Client: The target is a RimI-like ribosomal protein S18 acetylase from Georgenia, possibly just one domain: MVVAATEADWQEYRDVRLRALAESPAAFGSTLQRERAFDDAVWRERAGSGRTLLARLRGAPVGLVTTIEEEGRPDERQIVSMWVDPAVRRSGVGRALVLAALRAVRAQGVRRATLFVADGNEAAARFYERLGFTSTGERQPLPSDPGRGEERYAIDV

The starting design is a 90-residue minibinder: GLDELLEKFLDVASEGDPDAEEELKKLAEEIVKEMEKEGIPVSEEFIKKLKEAIKLVKEGKNPDYKFAVIVYEENGKQIIELEIFNRDDD

A model of the two together, with the target as the first chain:
């Protein structure tokens, strides 16, 4: 089940976020070391922001995704911080998270969603392409490793 | 509560034998009743998806599919959708 996180979910959100940073450090612009040091108030504020969706499988938190507005791009939303626990990746959780993010984008009155795929991450590219995303050709440095690139993919919602 | 009913429906739809048809029908009725009590829209598409999930279980086809519930907010109202999709890699 995929739901929007609330402030009350802050411990669950923190736990899944820290697991994601530990498991896939290259996929994030932040680090486990940095975020493990955050006070509870930071986690409460992030969880209550309304921008993060949590995936639960049999009540256990197993994934997350966040939508953001990029400066200068009010007509689209970017999907960021997408993660699914490796133990449940063949369970449909990733598809459910992306679909829920697209619904959240549409509910904000926005008709376009984007995300970045790191160069060489063919599995992620195929996953998003199967969901209807297409490459835009727009590229930027990968935040976690600026010597590498990433490419913007987009879908109309 | 509604969340518990939805989780139970998902579990039974994913793992149930054809004998679970009646359990799923009762869960679906309770889900719809609870949604109406809470003022959550019950769309024709949502009802169709509940019936489709039950039919897949009745016919023993549910192992070929994945079931997900998506909860989001639109215009200050909570929306609940049921999604049924092919068994693919994520």
């Amino acid at each position: 089940m995929v739901v929007a996180a609330t402030e009350a979910d802050w411990q669950e959100y923190r736990d899944v976020r820290l697991r994601a940073l530990a498991e896939s450090p290259a996929a994030f612009g932040s680090t486990l070391q940095r975020e493990r040091a955050f006070d509870d108030a930071v986690w409460r504020e992030r969880a209550g922001s309304g921008r993060t969706l949590l995936a639960r499988l049999r009540g256990a938190p197993v994934g997350l995704v966040t939508t953001i507005e990029e400066e200068g791009r009010p007509d689209e939303r970017q999907i960021v911080s997408m993660w699914v626990d490796p133990a449940v990746r063949r369970s449909g959780v990733g598809r459910a998270l992306v679909l829920a993010a697209l619904r959240a984008v549409r509910a904000q009155g926005v008709r376009r969603a984007t995300l970045f795929v790191a160069d060489g991450n063919e599995a992620a590219a195929r996953f998003y392409e199967r969901l209807g995303f297409t490459s835009t050709g727009e590229r930027q440095p990968l935040p976690s490793d600026p010597g590498r690139g990433e490419e913007r993919y987009a879908i109309d919602v | 509560g509604l969340d518990e009913l939805l989780e139970k429906f998902l579990d039974v739809a994913s793992e149930g034998d054809p004998d679970a048809e009646e359990e799923l029908k009762k869960l679906a009725e309770e889900i719809v009743k609870e949604m109406e009590k809470e003022g959550i829209p019950v769309s024709e598409e949502f009802i169709k998806k509940l019936k489709e999930a039950i039919k897949l279980v009745k016919e023993g086809k549910n192992p070929d599919y994945k079931f997900a519930v998506i909860v989001y907010e639109e215009n200050g109202k909570q929306i609940i959708e049921l999604e049924i999709f092919n068994r693919d890699d994520d």

Where do they meet?

Consultant: The target offers an N-terminal strand (Met1 to Ala4), nearby Leu57 and Arg58, a loop from Arg90 to Gly92, and a helix running on to Ala107. The binder's first strand pairs with target Val2, its second lies against that helix, and its first helix meets Met1 and Arg58. Every structure and outcome here is computed, with no affinity measured.

Client: What does the first step, F85L in the second strand, do?

Consultant: Predicted binding is reduced relative to the parent sequence, the best design so far. Leucine still touches target Arg95, but binder Asp3, Lys66 and Asp90 lose contacts. The larger ring may seat the binder better.

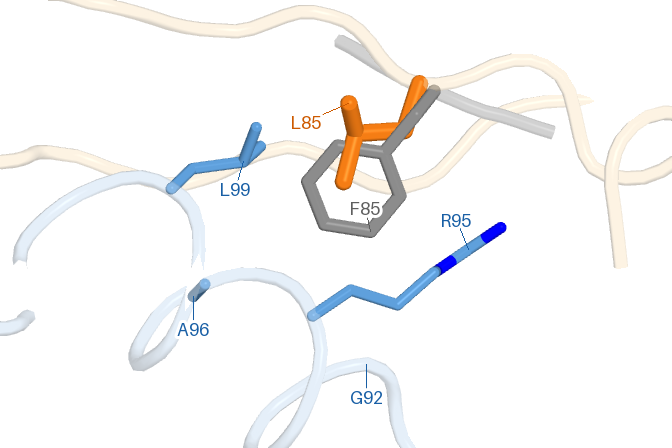
F85L near target Gly92, Arg95, Ala96 and Leu99, with the old side chain gray, the new one orange and target residues blue. Only one of the repeated predictions is pictured each time, with dashes for its possible hydrogen bonds; some don't hold up in repeat predictions, and the text doesn't count them.

Client: And V69L, in the first strand?

Consultant: It reduces predicted binding. Both residues touch target Met1 and form a backbone hydrogen bond with Val2, while binder Asp3 slips off Met1. Valine's greater preference for strands may matter.

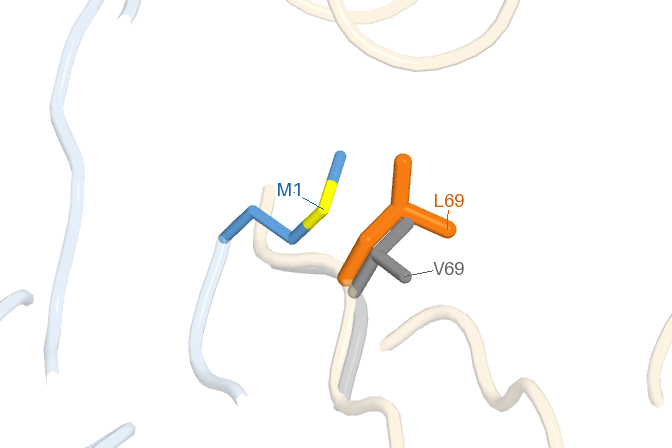
V69L beside target Met1.

Client: What about A68F, next door?

Consultant: Predicted binding improves. Alanine only grazes target Ala96, whereas phenylalanine nestles against Leu57, Gly92, Val93 and Ala96. Filling this nonpolar patch apparently outweighs contacts lost at binder Asp3 and Asp90. A68F enters the parent sequence.

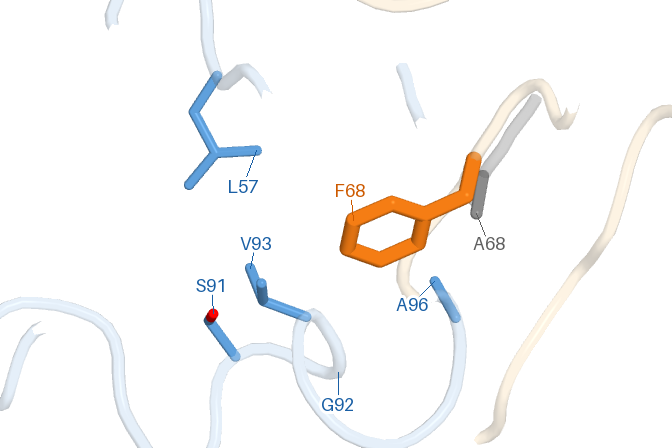
A68F among target Leu57, Ser91, Gly92, Val93 and Ala96.

Client: How does D90L, at the binder's C-terminus, fare?

Consultant: This mutation improves predicted binding and is kept. Aspartate's salt bridge with target Arg90 gives way to leucine resting on Gly92, although binder Phe68 loses touch with Leu57. Covering the surface that glycine leaves open may be worth more than an exposed charge pair.

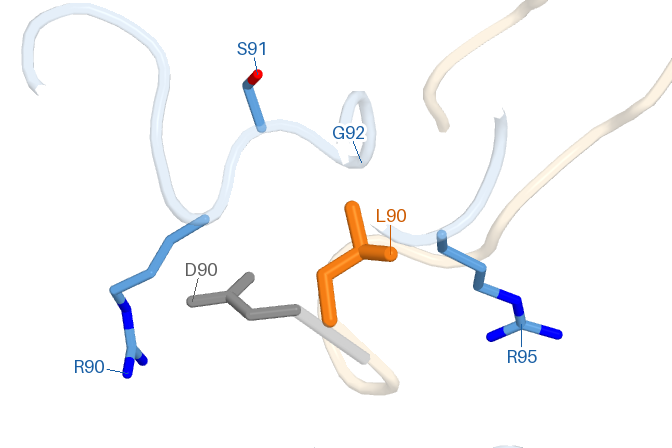
D90L near target Arg90, Ser91, Gly92 and Arg95.

Client: What about L6F in the first helix, E74K in the first strand and D89G in the tail, together?

Consultant: The combination reduces predicted binding. Phe6 and Lys74 keep their predecessors' contacts with target Met1 and Ala107, and the Gly89 backbone hydrogen-bonds to Arg95, which aspartate hardly reaches. Losing two acids and adding a lysine may suit this arginine-rich surface poorly, but no single mutation can be blamed.

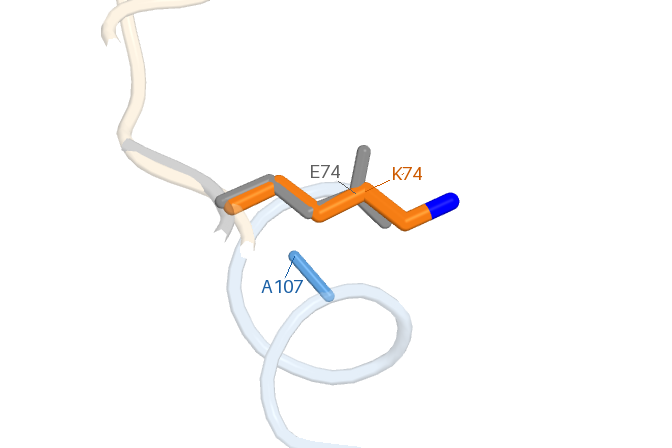
E74K beside target Ala107.

Client: And F68A, restoring the first strand's alanine?

Consultant: Predicted binding is reduced. Packing against target Gly92, Val93 and Ala96 shrinks to a brush with Ala96, and binder Tyr72 loses Ala107. This supports the ring's importance, so Phe68 stays.

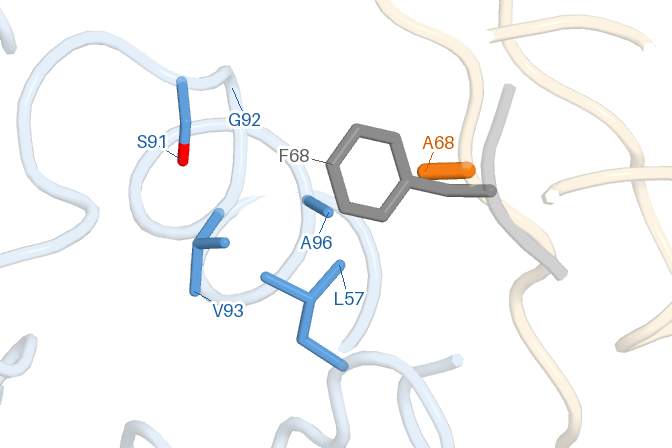
F68A among target Leu57, Ser91, Gly92, Val93 and Ala96.

Client: What happens with D3Y, in the first helix?

Consultant: Here predicted binding is improved. Aspartate scarcely meets target Met1, while tyrosine lies against it, plausibly because an aromatic face suits methionine's flexible, sulfur-containing side chain. Tyr3 is carried forward.

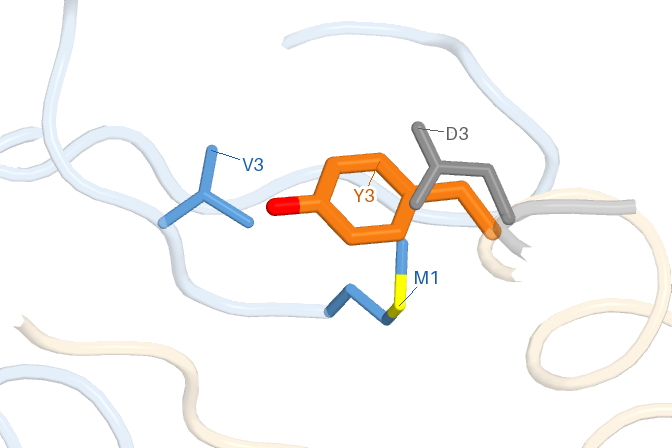
D3Y near target Met1 and Val3.

Client: How about E38L in the second helix, K66A in the first strand and D89E in the tail?

Consultant: Together they improve predicted binding, and all three join the parent sequence. The longer Glu89 forms a salt bridge with target Arg95, which aspartate only skims. Ala66 largely gives up lysine's contact with Ser91, binder Phe68 regains Leu57, and neither residue at position 38 touches the target consistently. The salt bridge is a plausible contributor, but the credit cannot be divided.

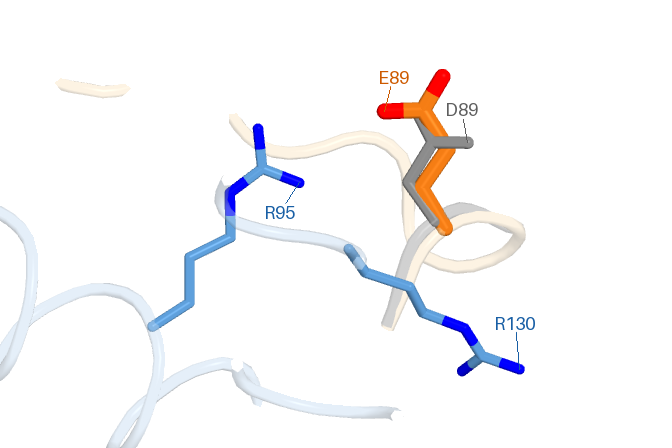
D89E near target Arg95 and Arg130.

Client: What does E7W do in the first helix?

Consultant: It leaves predicted binding essentially unchanged. Glutamate touches only target Met1; tryptophan adds Arg56, Leu57, Arg58 and Gly59, and binder Phe85 and Leu90 also gain contacts. The contacts don't explain why this brings no benefit. Glu7 stays.

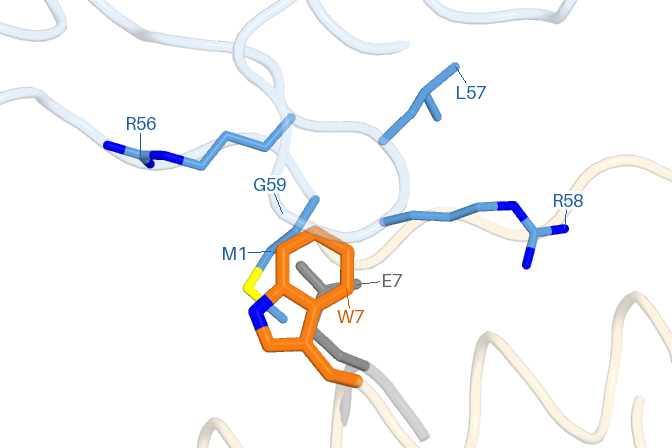
E7W with target Met1, Arg56, Leu57, Arg58 and Gly59.

Client: And Y72D, in the first strand?

Consultant: Predicted binding is greatly reduced. Tyrosine lies against target Arg103 and Ala107, and with aspartate the binder has no reliable placement. A short acid probably cannot replace the ring's broad packing surface, even beside an arginine.

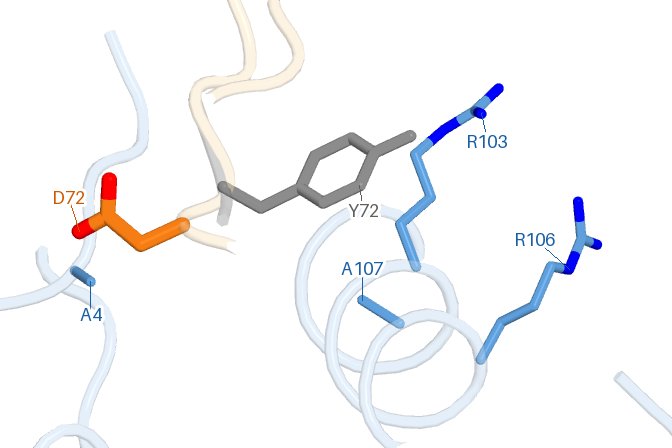
Y72D near target Ala4, Arg103, Arg106 and Ala107.

Client: What about L6I in the first helix, with E89L and L90F in the tail?

Consultant: This step reduces predicted binding. Ile6 still meets target Met1, but Leu89 forfeits the Arg95 salt bridge and only brushes Arg95 and Arg130. Phe90 keeps Gly92 but loses the Arg95 contact that Leu90 makes in the parent sequence. A looser hold on Arg95 may be responsible, though the mutations' effects cannot be separated.

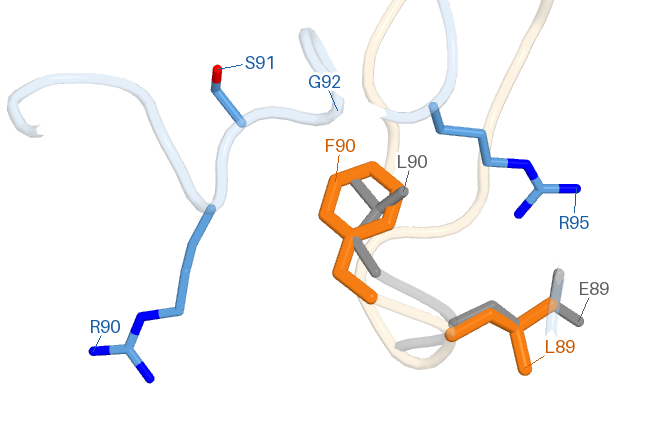
L90F and E89L, with target Arg90, Ser91, Gly92 and Arg95.

Client: How does E81D fare in the second strand?

Consultant: Predicted binding is about the same. The shorter acid keeps the salt bridge with target Arg103. Binder Glu83 also pairs with that arginine and Phe85 reaches Gly92, while Ile70 loses target Leu99. Either acid seems to serve, and Glu81 remains.

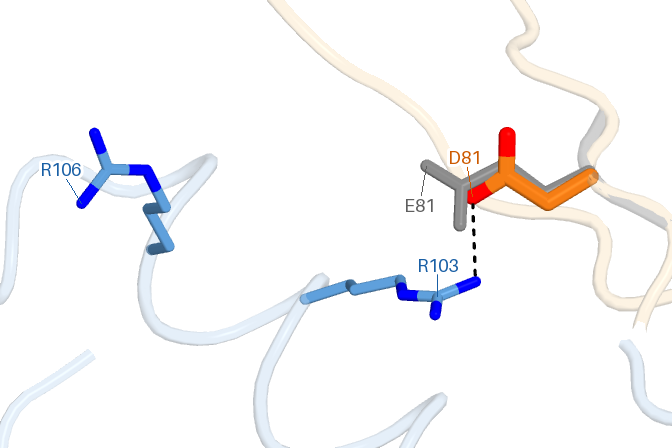
E81D near target Arg103 and Arg106.

Client: And E81Y, at the same position?

Consultant: It sharply reduces predicted binding. Glutamate pairs with target Arg103, whereas the tyrosine variant cannot be placed with confidence. Lost charge or added bulk could account for that.

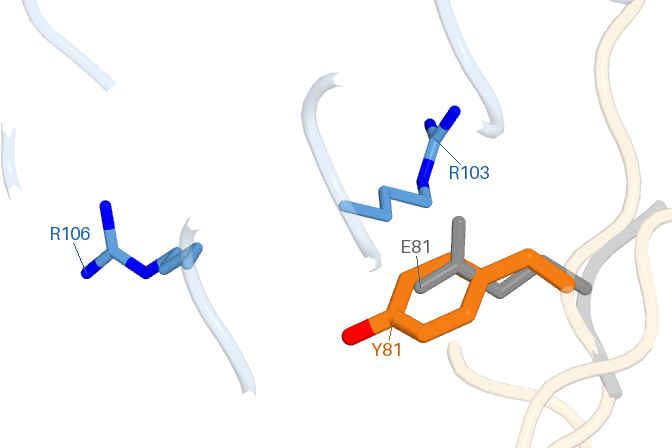
E81Y near target Arg103 and Arg106.

Client: What does L90R do in the tail?

Consultant: Predicted binding is reduced. Leucine rests on target Gly92 and Arg95, while arginine finds no lasting contact, perhaps repelled by the target's own arginines. Leu90 is retained.

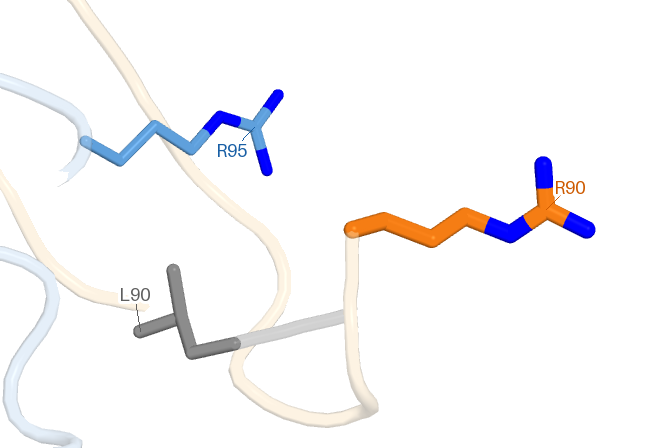
L90R near target Arg95, with the old binder overlaid on the new pose.

Client: What about E81L, back in the second strand?

Consultant: Again, predicted binding is greatly reduced. Leucine cannot form the salt bridge with target Arg103, and no dependable arrangement emerges. Since aspartate is tolerated and both neutral replacements are not, negative charge looks like the requirement.

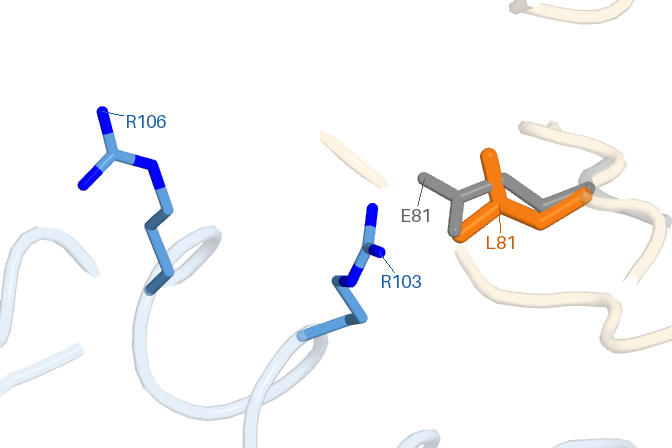
E81L near target Arg103 and Arg106.

Client: And V71I, in the first strand?

Consultant: Predicted binding is effectively unchanged. Isoleucine, also beta-branched, preserves the backbone hydrogen bond to target Val2 and the packing against Val3. It adds Met1, but binder Leu6 loses that contact and Glu89 loses its salt bridge, so the effects may cancel. Val71 stays.

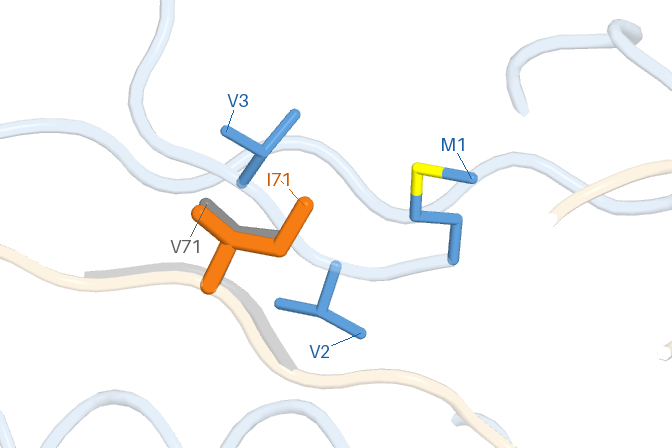
V71I beside target Met1, Val2 and Val3.

Client: How about E74L, further along that strand?

Consultant: It leaves predicted binding much as it is. Both side chains touch target Ala107, and binder Glu83 gains a salt bridge with Arg103. An acid seems unnecessary at position 74, but the parent sequence keeps it.

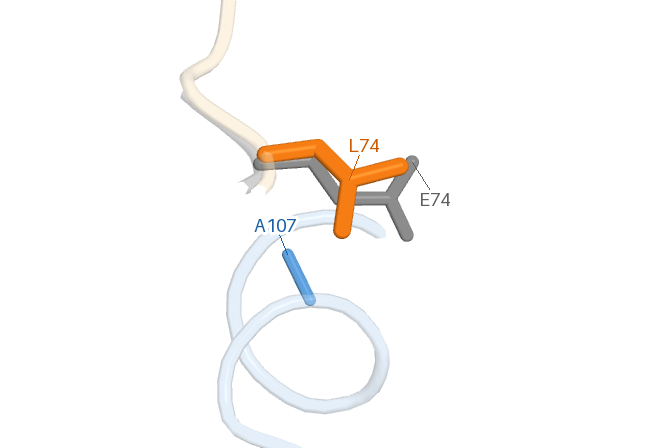
E74L beside target Ala107.

Client: Which design is best overall?

Consultant: The one carrying D3Y, E38L, K66A, A68F, D89E and D90L. Its predicted binding is greatly improved over the start, and its interface is modelled with confidence.

Its sequence is: GLYELLEKFLDVASEGDPDAEEELKKLAEEIVKEMEKLGIPVSEEFIKKLKEAIKLVKEGKNPDYAFFVIVYEENGKQIIELEIFNRDEL

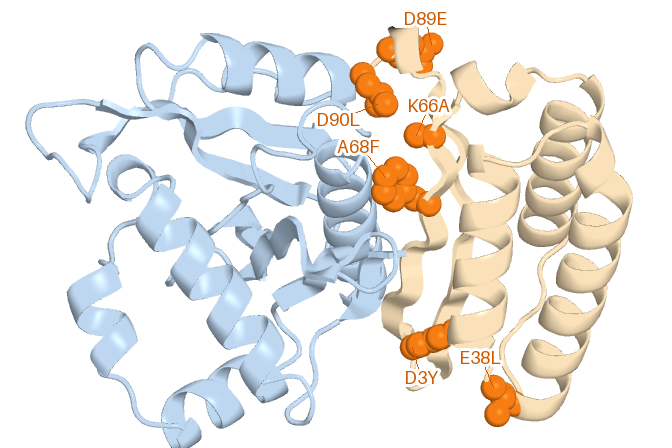
The final complex, with the target pale blue, the binder pale orange and side chains that differ from the start as orange spheres.

Client: So what does this target want from a binder?

Consultant: The predictions favor a strand paired with target Val2 through beta-branched residues at binder positions 69 and 71, supported by aromatic packing. Phe68 fills the patch at target Leu57, Gly92, Val93 and Ala96; Tyr72 covers Arg103 and Ala107; Tyr3 meets Met1; and Phe85 lies on Arg95, Ala96 and Leu99. Leucine suits binder position 90, over target Gly92 and Arg95.

They also favor an acid at binder position 81, facing target Arg103. Glu89 pairs with target Arg95, and Asp11 and Glu15 with Arg58, though none of those three is tested alone.

The changes to avoid are a neutral residue at binder position 81, smaller replacements for the rings at 68, 72 and 85, leucine at 69 and arginine at 90. Extra bulk at 7 or 71 adds contacts without improving predicted binding.